Antibody Fv designs against acyl carrier protein from a Gammaproteobacteria bacterium

Target sequence: MSQQIEDYIVTHIAERRGIAEGEVDRQADMFENGYIDSLAVFNMILLLEERFGVRLTEQTLVDPSIYTVHGLAATIGRQIAGT

Starting Fv, numbered sequentially along each chain: VH: DVQLQESGPSLVKPSQTLSLTCSVTGDSITRDTWSWIRKFPGNRLEYMGFVFDAGITGYNPSLKSRISITRDTSKNQYYLDLNSVTTEDTATYYCANPSRDYWGQGTLVTVSA VL: DIVLTQSPATLSVTPGNSVSLSCRASQSVLKFLHWYQQKSHESPRLLIKYKKIRESGIPSRFSGSGSGTDFTLSINSVETEDFGMYFCQQDYLLSVTFGGGTKLEIK

Structure prediction before any mutation:
Amino acid sequence: MSQQIEDYIVTHIAERRGIAEGEVDRQADMFENGYIDSLAVFNMILLLEERFGVRLTEQTLVDPSIYTVHGLAATIGRQIAGT
Amino acid sequence: DVQLQESGPSLVKPSQTLSLTCSVTGDSITRDTWSWIRKFPGNRLEYMGFVFDAGITGYNPSLKSRISITRDTSKNQYYLDLNSVTTEDTATYYCANPSRDYWGQGTLVTVSA
Amino acid sequence: DIVLTQSPATLSVTPGNSVSLSCRASQSVLKFLHWYQQKSHESPRLLIKYKKIRESGIPSRFSGSGSGTDFTLSINSVETEDFGMYFCQQDYLLSVTFGGGTKLEIK
Repeated sequence: MSQQIEDYIVTHIAERRGIAEGEVDRQADMFENGYIDSLAVFNMILLLEERFGVRLTEQTLVDPSIYTVHGLAATIGRQIAGT
Repeated sequence: DVQLQESGPSLVKPSQTLSLTCSVTGDSITRDTWSWIRKFPGNRLEYMGFVFDAGITGYNPSLKSRISITRDTSKNQYYLDLNSVTTEDTATYYCANPSRDYWGQGTLVTVSA
Repeated sequence: DIVLTQSPATLSVTPGNSVSLSCRASQSVLKFLHWYQQKSHESPRLLIKYKKIRESGIPSRFSGSGSGTDFTLSINSVETEDFGMYFCQQDYLLSVTFGGGTKLEIK
């Protein structure tokens, strides 16, 4: 589940930036590496919520683990498992 | 080599609509976040709003009854419309992608009778 | 509606001395705080992103620190080209605001 979610996020970043999927470091901070800006990431989270049928709370959104592709996917995966 | 250039009127009368164009070269406006920002006399900056992927927009709440940001992807241009202007809207207007440090040179718009 | 309060409004400094500029947010913006410089007759220029990451080409004498609601831009050994306006900006949760600015001027 998390890998499937990771792949979705990577595809989104790669299309948005016009880069190859293999160039996306899934463990790196997405903002500091220029993969996505702050405004765009919160909109991407809305797309992920719709795609995977979850709702991330403000408490989840303040957790720095969501700053990476891997961490965001793991967070969404836990939400799916909890529903 | 990304370049942004503002164009439009330098003088607008009160109650009219201020309309500006940002022409972008060297990158596609279909991707990323493209913003309007203004600098008032006295050097205060105000973020006005953005358009990004799929034409989704976000506006400063203090302006949202008066502001519209649109784009024409075939021309690689995006636009600002600010309705019902007053003299308090006199400012230098920038088109920008601030997170990528892309800025136009700015255009001064004076609102005066 | 996140208000960024910058202090002081004006800072006079002799070149070679070090300064700190303050930005305080009305609520936590996490790390989503950035610093810009604007000199007379120029467009703004990004200095520091995500509270502490220097933009490419920015001299190492500029540094950022802080978290949550209290942020600092430090300039070690101010040079004459550093005089101008400094703005903090936040972009947390689809909100974007600028601080009121600090003018850095020669003493």

All structures and outcomes described here are model predictions, and none was measured experimentally.

The first mutant is light Asp91Gln, where the aspartate rests against target Ser38. It ranks level with the starting design, which remains the reference. Gln91 hydrogen-bonds to Ser38, but heavy Asp32 loses its salt bridge to target Arg17, possibly offsetting the gain.

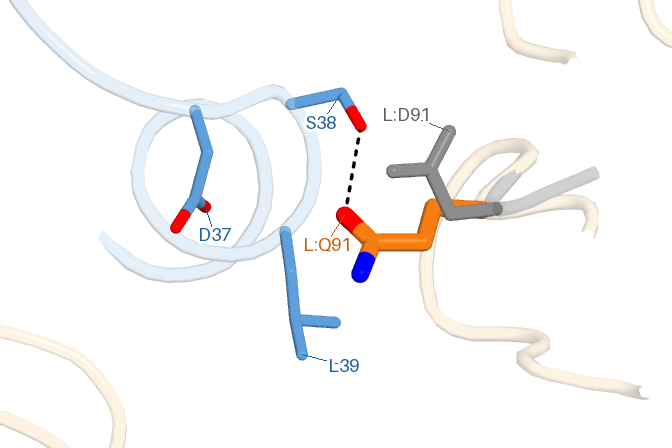
Light Asp91Gln beside target Asp37, Ser38 and Leu39, with the old side chain gray, the new one orange and the target blue. These views use one predicted model apiece and draw its polar contacts as dashes; the text goes by what most predictions agree on, which may be fewer bonds.

In light Lys31His+Leu93Trp+Leu94Met, the lysine starts out salt-bridged to target Asp29 and Glu32, and both leucines touch target Phe42. The ranking is essentially unchanged, and the reference stays. His31 gives up the bridges but hydrogen-bonds to target Tyr67, Trp93 extends to target Ile45, Leu46 and Leu61, and Met94 keeps only target Leu39. Added burial may balance the lost charge pairs.

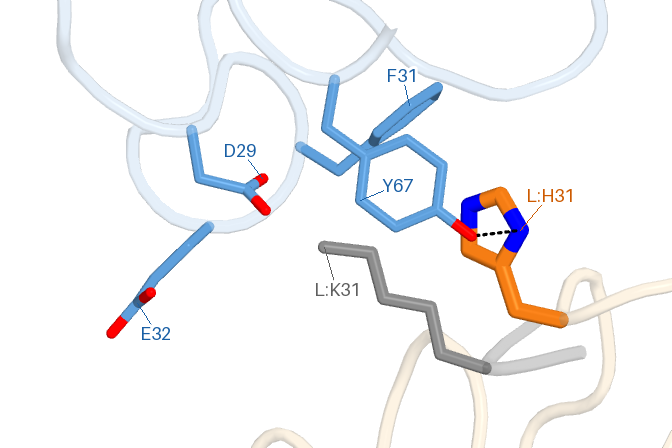
Light Lys31His with target Asp29, Phe31, Glu32 and Tyr67.

Light Asp91Asn changes the aspartate next to target Ser38 into its amide. The effect is computed to be neutral, and it is not kept. Asn91 makes a backbone hydrogen bond to Ser38. Like the glutamine, it suggests that the negative charge is dispensable in this background.

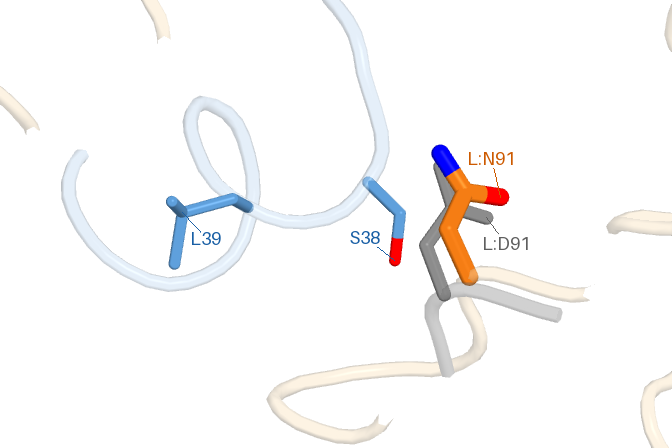
Light Asp91Asn with target Ser38 and Leu39.

Light Tyr92Val removes a ring that lies against target Phe42. The mutant ranks about the same and is set aside. Val92 only grazes target Ser38, so the ring's contact seems to contribute little.

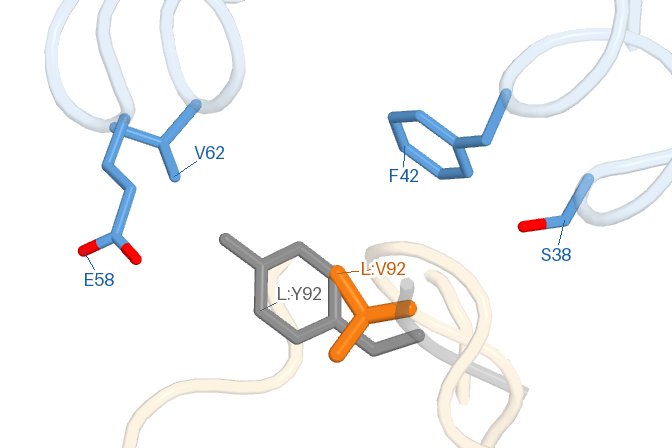
Light Tyr92Val with target Ser38, Phe42, Glu58 and Val62.

Heavy Phe52Tyr+Asp53Lys+Ser99Asp alters a ring touching target Ala40 and Asn43, an aspartate bridged to target Arg16, and a serine brushing target Asp37. The combination is computed to be favorable and becomes the reference. Tyr52 and Lys53 hydrogen-bond to target His12, Lys53 pairs with target Glu15, and Asp99 takes over the Arg16 bridge despite the like charge of Asp37. This polar network may explain the gain, though no one mutation can be credited.

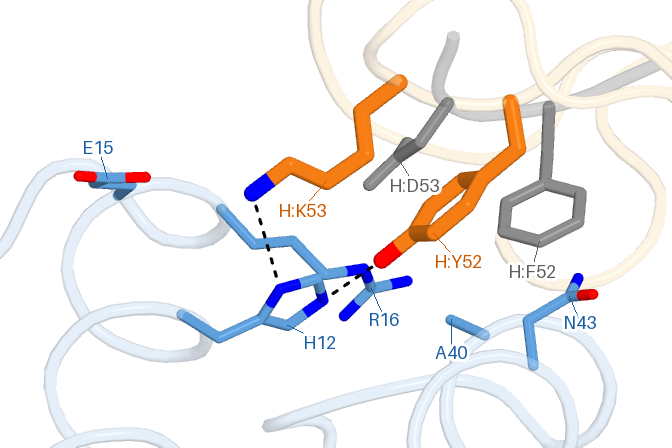
Heavy Phe52Tyr+Asp53Lys with target His12, Glu15, Arg16, Ala40 and Asn43.

Light Tyr50Ala trims a side chain that leans on target Phe31. It ranks worse and is dropped. Ala50 has no lasting contact with the target, and the lost aromatic packing is the likely cost, although heavy-chain contacts also rearrange.

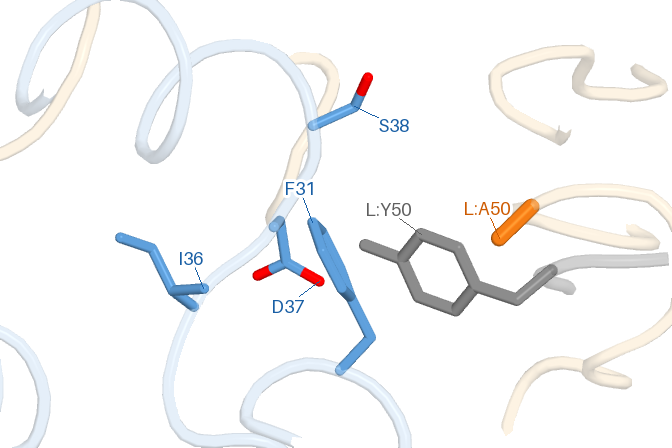
Light Tyr50Ala with target Phe31, Ile36, Asp37 and Ser38.

The next mutant is heavy Arg31Gln+Phe50Met with light Tyr50Leu. The arginine skims target Glu15 and Arg16, the phenylalanine covers target Leu39 and Asn43, and the tyrosine meets target Phe31. The result is computed to be strongly unfavorable, and the reference stands. No reliable complex is predicted. Replacing both rings may remove too much flat packing surface, but the individual effects are unresolved.

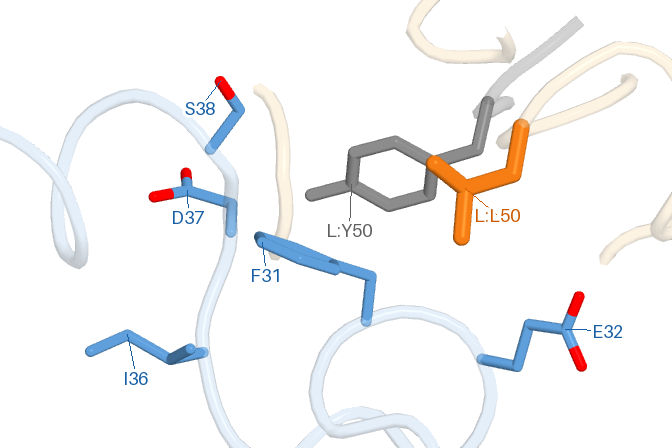
Light Tyr50Leu with target Phe31, Glu32, Ile36, Asp37 and Ser38.

Light Leu93Gln puts an amide where leucine contacts target Phe42. This mutant ranks far worse and is discarded. The model cannot place it with confidence. Since tryptophan was tolerated here alongside other mutations, the position probably needs a hydrophobic side chain more than a particular shape.

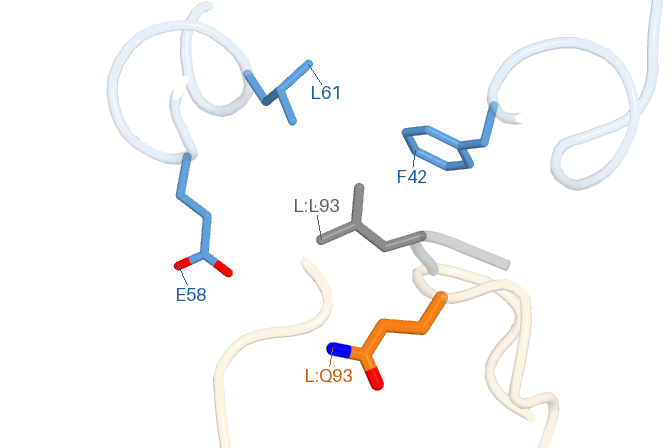
Light Leu93Gln, overlaid on the earlier design's pose, with target Phe42, Glu58 and Leu61.

Heavy Pro98Ile comes with light Ile53Gln+Tyr92Leu. The proline has no regular target contact, the isoleucine touches target Glu32, and the tyrosine touches target Phe42. Together they rank better, giving a new reference. Ile98 reaches target Leu39, Gln53 stays against Glu32, and Leu92 spans Phe42 and target Val62. Fuller hydrophobic coverage and a polar neighbor for the glutamate could both help.

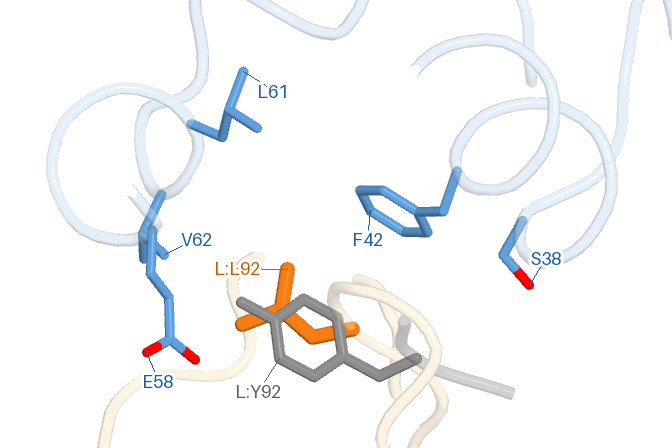
Light Tyr92Leu with target Ser38, Phe42, Glu58, Leu61 and Val62.

Heavy Lys53Ser shortens a residue that now makes only glancing contact with target Leu47. It is computed to be strongly unfavorable, so the lysine stays. Ser53 makes no persistent contact, and heavy Arg100 ends up near the like-charged target Arg17. These changes do not readily explain so large a drop.

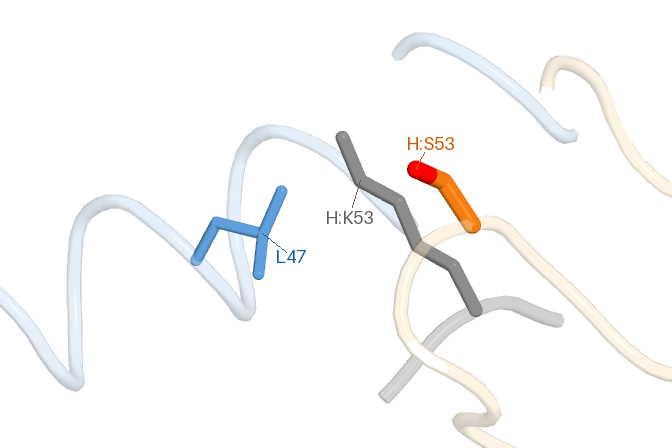
Heavy Lys53Ser with target Leu47.

Heavy Ile56Arg replaces a side chain resting on target Leu47. The mutant ranks better and is adopted as the reference. Arg56 keeps that contact and adds a salt bridge to target Glu50. Arginine probably suits the spot because its aliphatic stem can cover the leucine while its tip reaches the acid.

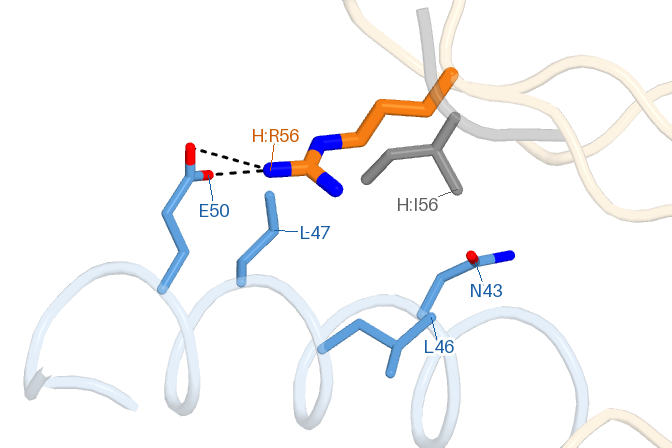
Heavy Ile56Arg with target Asn43, Leu46, Leu47 and Glu50.

Heavy Asp32Ser is combined with light Lys31Arg+Asp91Trp. In the reference, Asp32 pairs with target Arg16, Lys31 pairs with target Asp29, and Asp91 hydrogen-bonds to target Ser38. The set ranks far worse and is not kept. Its placement on the target is uncertain. Losing the Arg16 bridge or crowding Ser38 with an indole could be responsible.

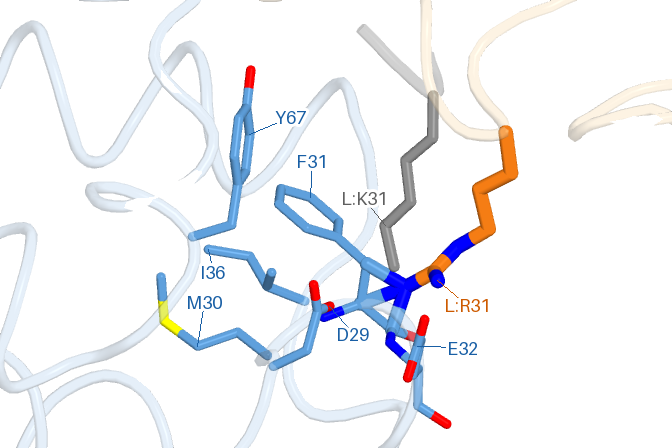
Light Lys31Arg with target Asp29, Met30, Phe31, Glu32, Ile36 and Tyr67.

In heavy Tyr52Phe+Asp99Ser with light Gln53Leu, the outgoing tyrosine touches target Asn43 and Leu47, the aspartate hydrogen-bonds to the backbone of target Leu39 and Ala40, and the glutamine touches target Glu32. The outcome is computed to be strongly unfavorable, leaving the reference in place. Phe52 loses Leu47, Ser99 bonds to target Arg16 and Asp37 instead, and Leu53 remains beside Glu32. Heavy Ile98 also leaves Leu39. Carboxylates pair well with exposed backbone amides at the start of a helix, so losing Asp99 is one plausible cause.

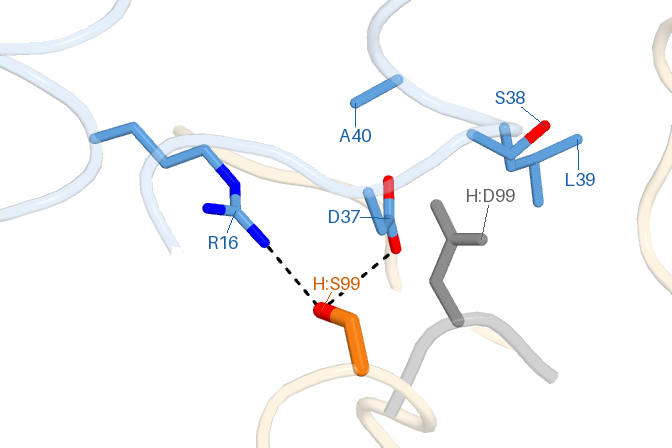
Heavy Asp99Ser with target Arg16, Asp37, Ser38, Leu39 and Ala40.

Heavy Tyr52Leu changes only the ring lying across target Asn43 and Leu47. It ranks worse, and tyrosine is retained. Leu52 makes faint contact with target Leu39, Asn43 and Leu46, while the bridge from heavy Arg56 to target Glu50 disappears. The larger ring may both fill this site and help position its neighbors.

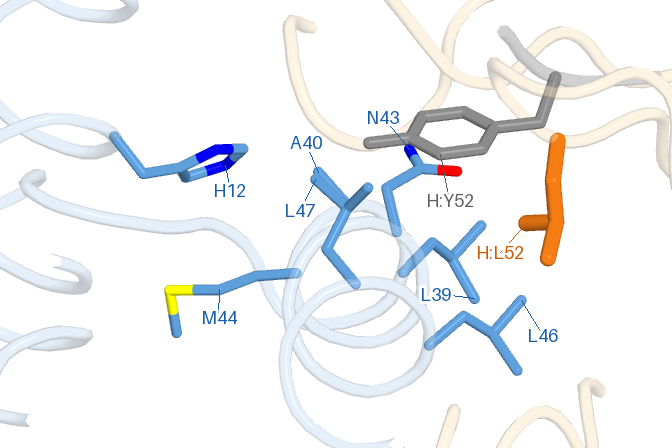
Heavy Tyr52Leu with target His12, Leu39, Ala40, Asn43, Met44, Leu46 and Leu47.

Light Phe32Tyr+Lys49Tyr+Tyr50Arg involves a phenylalanine nestled among target Phe31, Ser38, Phe42, Ile66 and Tyr67, a framework lysine grazing target Asp37, and a tyrosine that touches target Phe31 and bonds to the Ser38 backbone. This mutant ranks far worse and is left behind. No dependable binding mode emerges. Adding a hydroxyl and a charge to this largely aromatic patch may disrupt it.

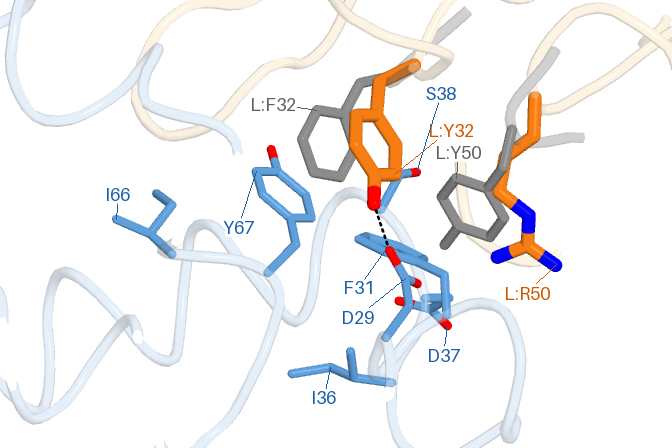
Light Phe32Tyr+Tyr50Arg with target Asp29, Phe31, Ile36, Asp37, Ser38, Ile66 and Tyr67.

Heavy Thr33Gly+Phe50Ser+Asp99Tyr replaces a threonine and a phenylalanine that both engage target Asn43, and the aspartate bonded to the backbone of target Leu39 and Ala40. It is computed to be strongly unfavorable, and the reference holds. The Fv shifts on the target: Gly33 hardly reaches Leu39, Ser50 loses contact, and Tyr99 lies against Leu39 without the backbone bonds. Heavy Asp32 also loses target Arg16. The mutations probably remove several anchors at once.

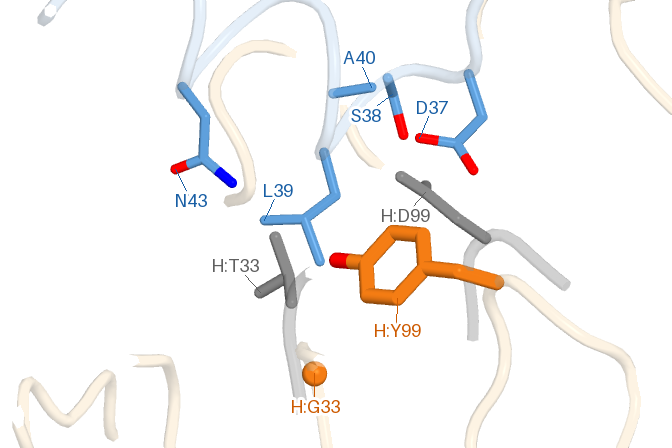
Heavy Thr33Gly+Asp99Tyr with target Asp37, Ser38, Leu39, Ala40 and Asn43.

The best design carries heavy Phe52Tyr+Asp53Lys+Ile56Arg+Pro98Ile+Ser99Asp and light Ile53Gln+Tyr92Leu. It ranks far better than the start, and its interface is predicted with confidence.

Final sequence: VH: DVQLQESGPSLVKPSQTLSLTCSVTGDSITRDTWSWIRKFPGNRLEYMGFVYKAGRTGYNPSLKSRISITRDTSKNQYYLDLNSVTTEDTATYYCANIDRDYWGQGTLVTVSA VL: DIVLTQSPATLSVTPGNSVSLSCRASQSVLKFLHWYQQKSHESPRLLIKYKKQRESGIPSRFSGSGSGTDFTLSINSVETEDFGMYFCQQDLLLSVTFGGGTKLEIK

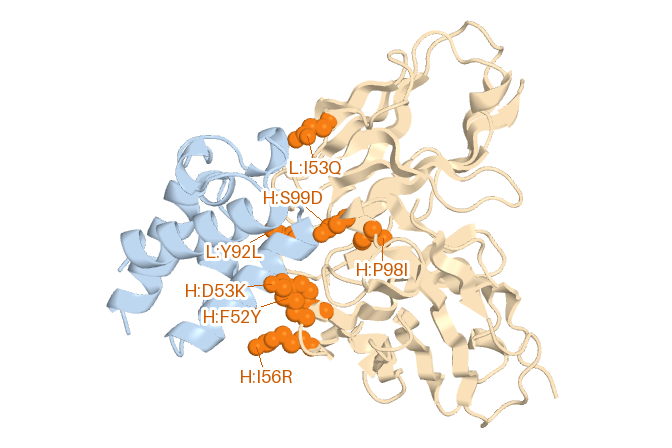
The final complex, with the target pale blue, the binder pale orange and side chains that differ from the start as orange spheres.

The predictions favor hydrophobic cover for target Leu39 and Phe42, supplied by heavy Ile98 and light Leu92, Leu93 and Leu94. They also favor rings: light Phe32 and Tyr50 against target Phe31, and heavy Phe50 and Tyr52 at target Asn43. Around this core, the preferred design matches charges, with heavy Arg56 at target Glu50, heavy Asp32 at target Arg16 and light Lys31 at target Asp29, while heavy Asp99 bonds to the backbone of target Leu39 and Ala40.

Single mutations support arginine at heavy 56 and argue against a polar residue at light 93, smaller side chains in place of the rings at light 50 and heavy 52, and shortening heavy Lys53. Light 91 appears to accept an acid or an amide. The other preferences rest on modelled contacts and combined mutations, and are less certain.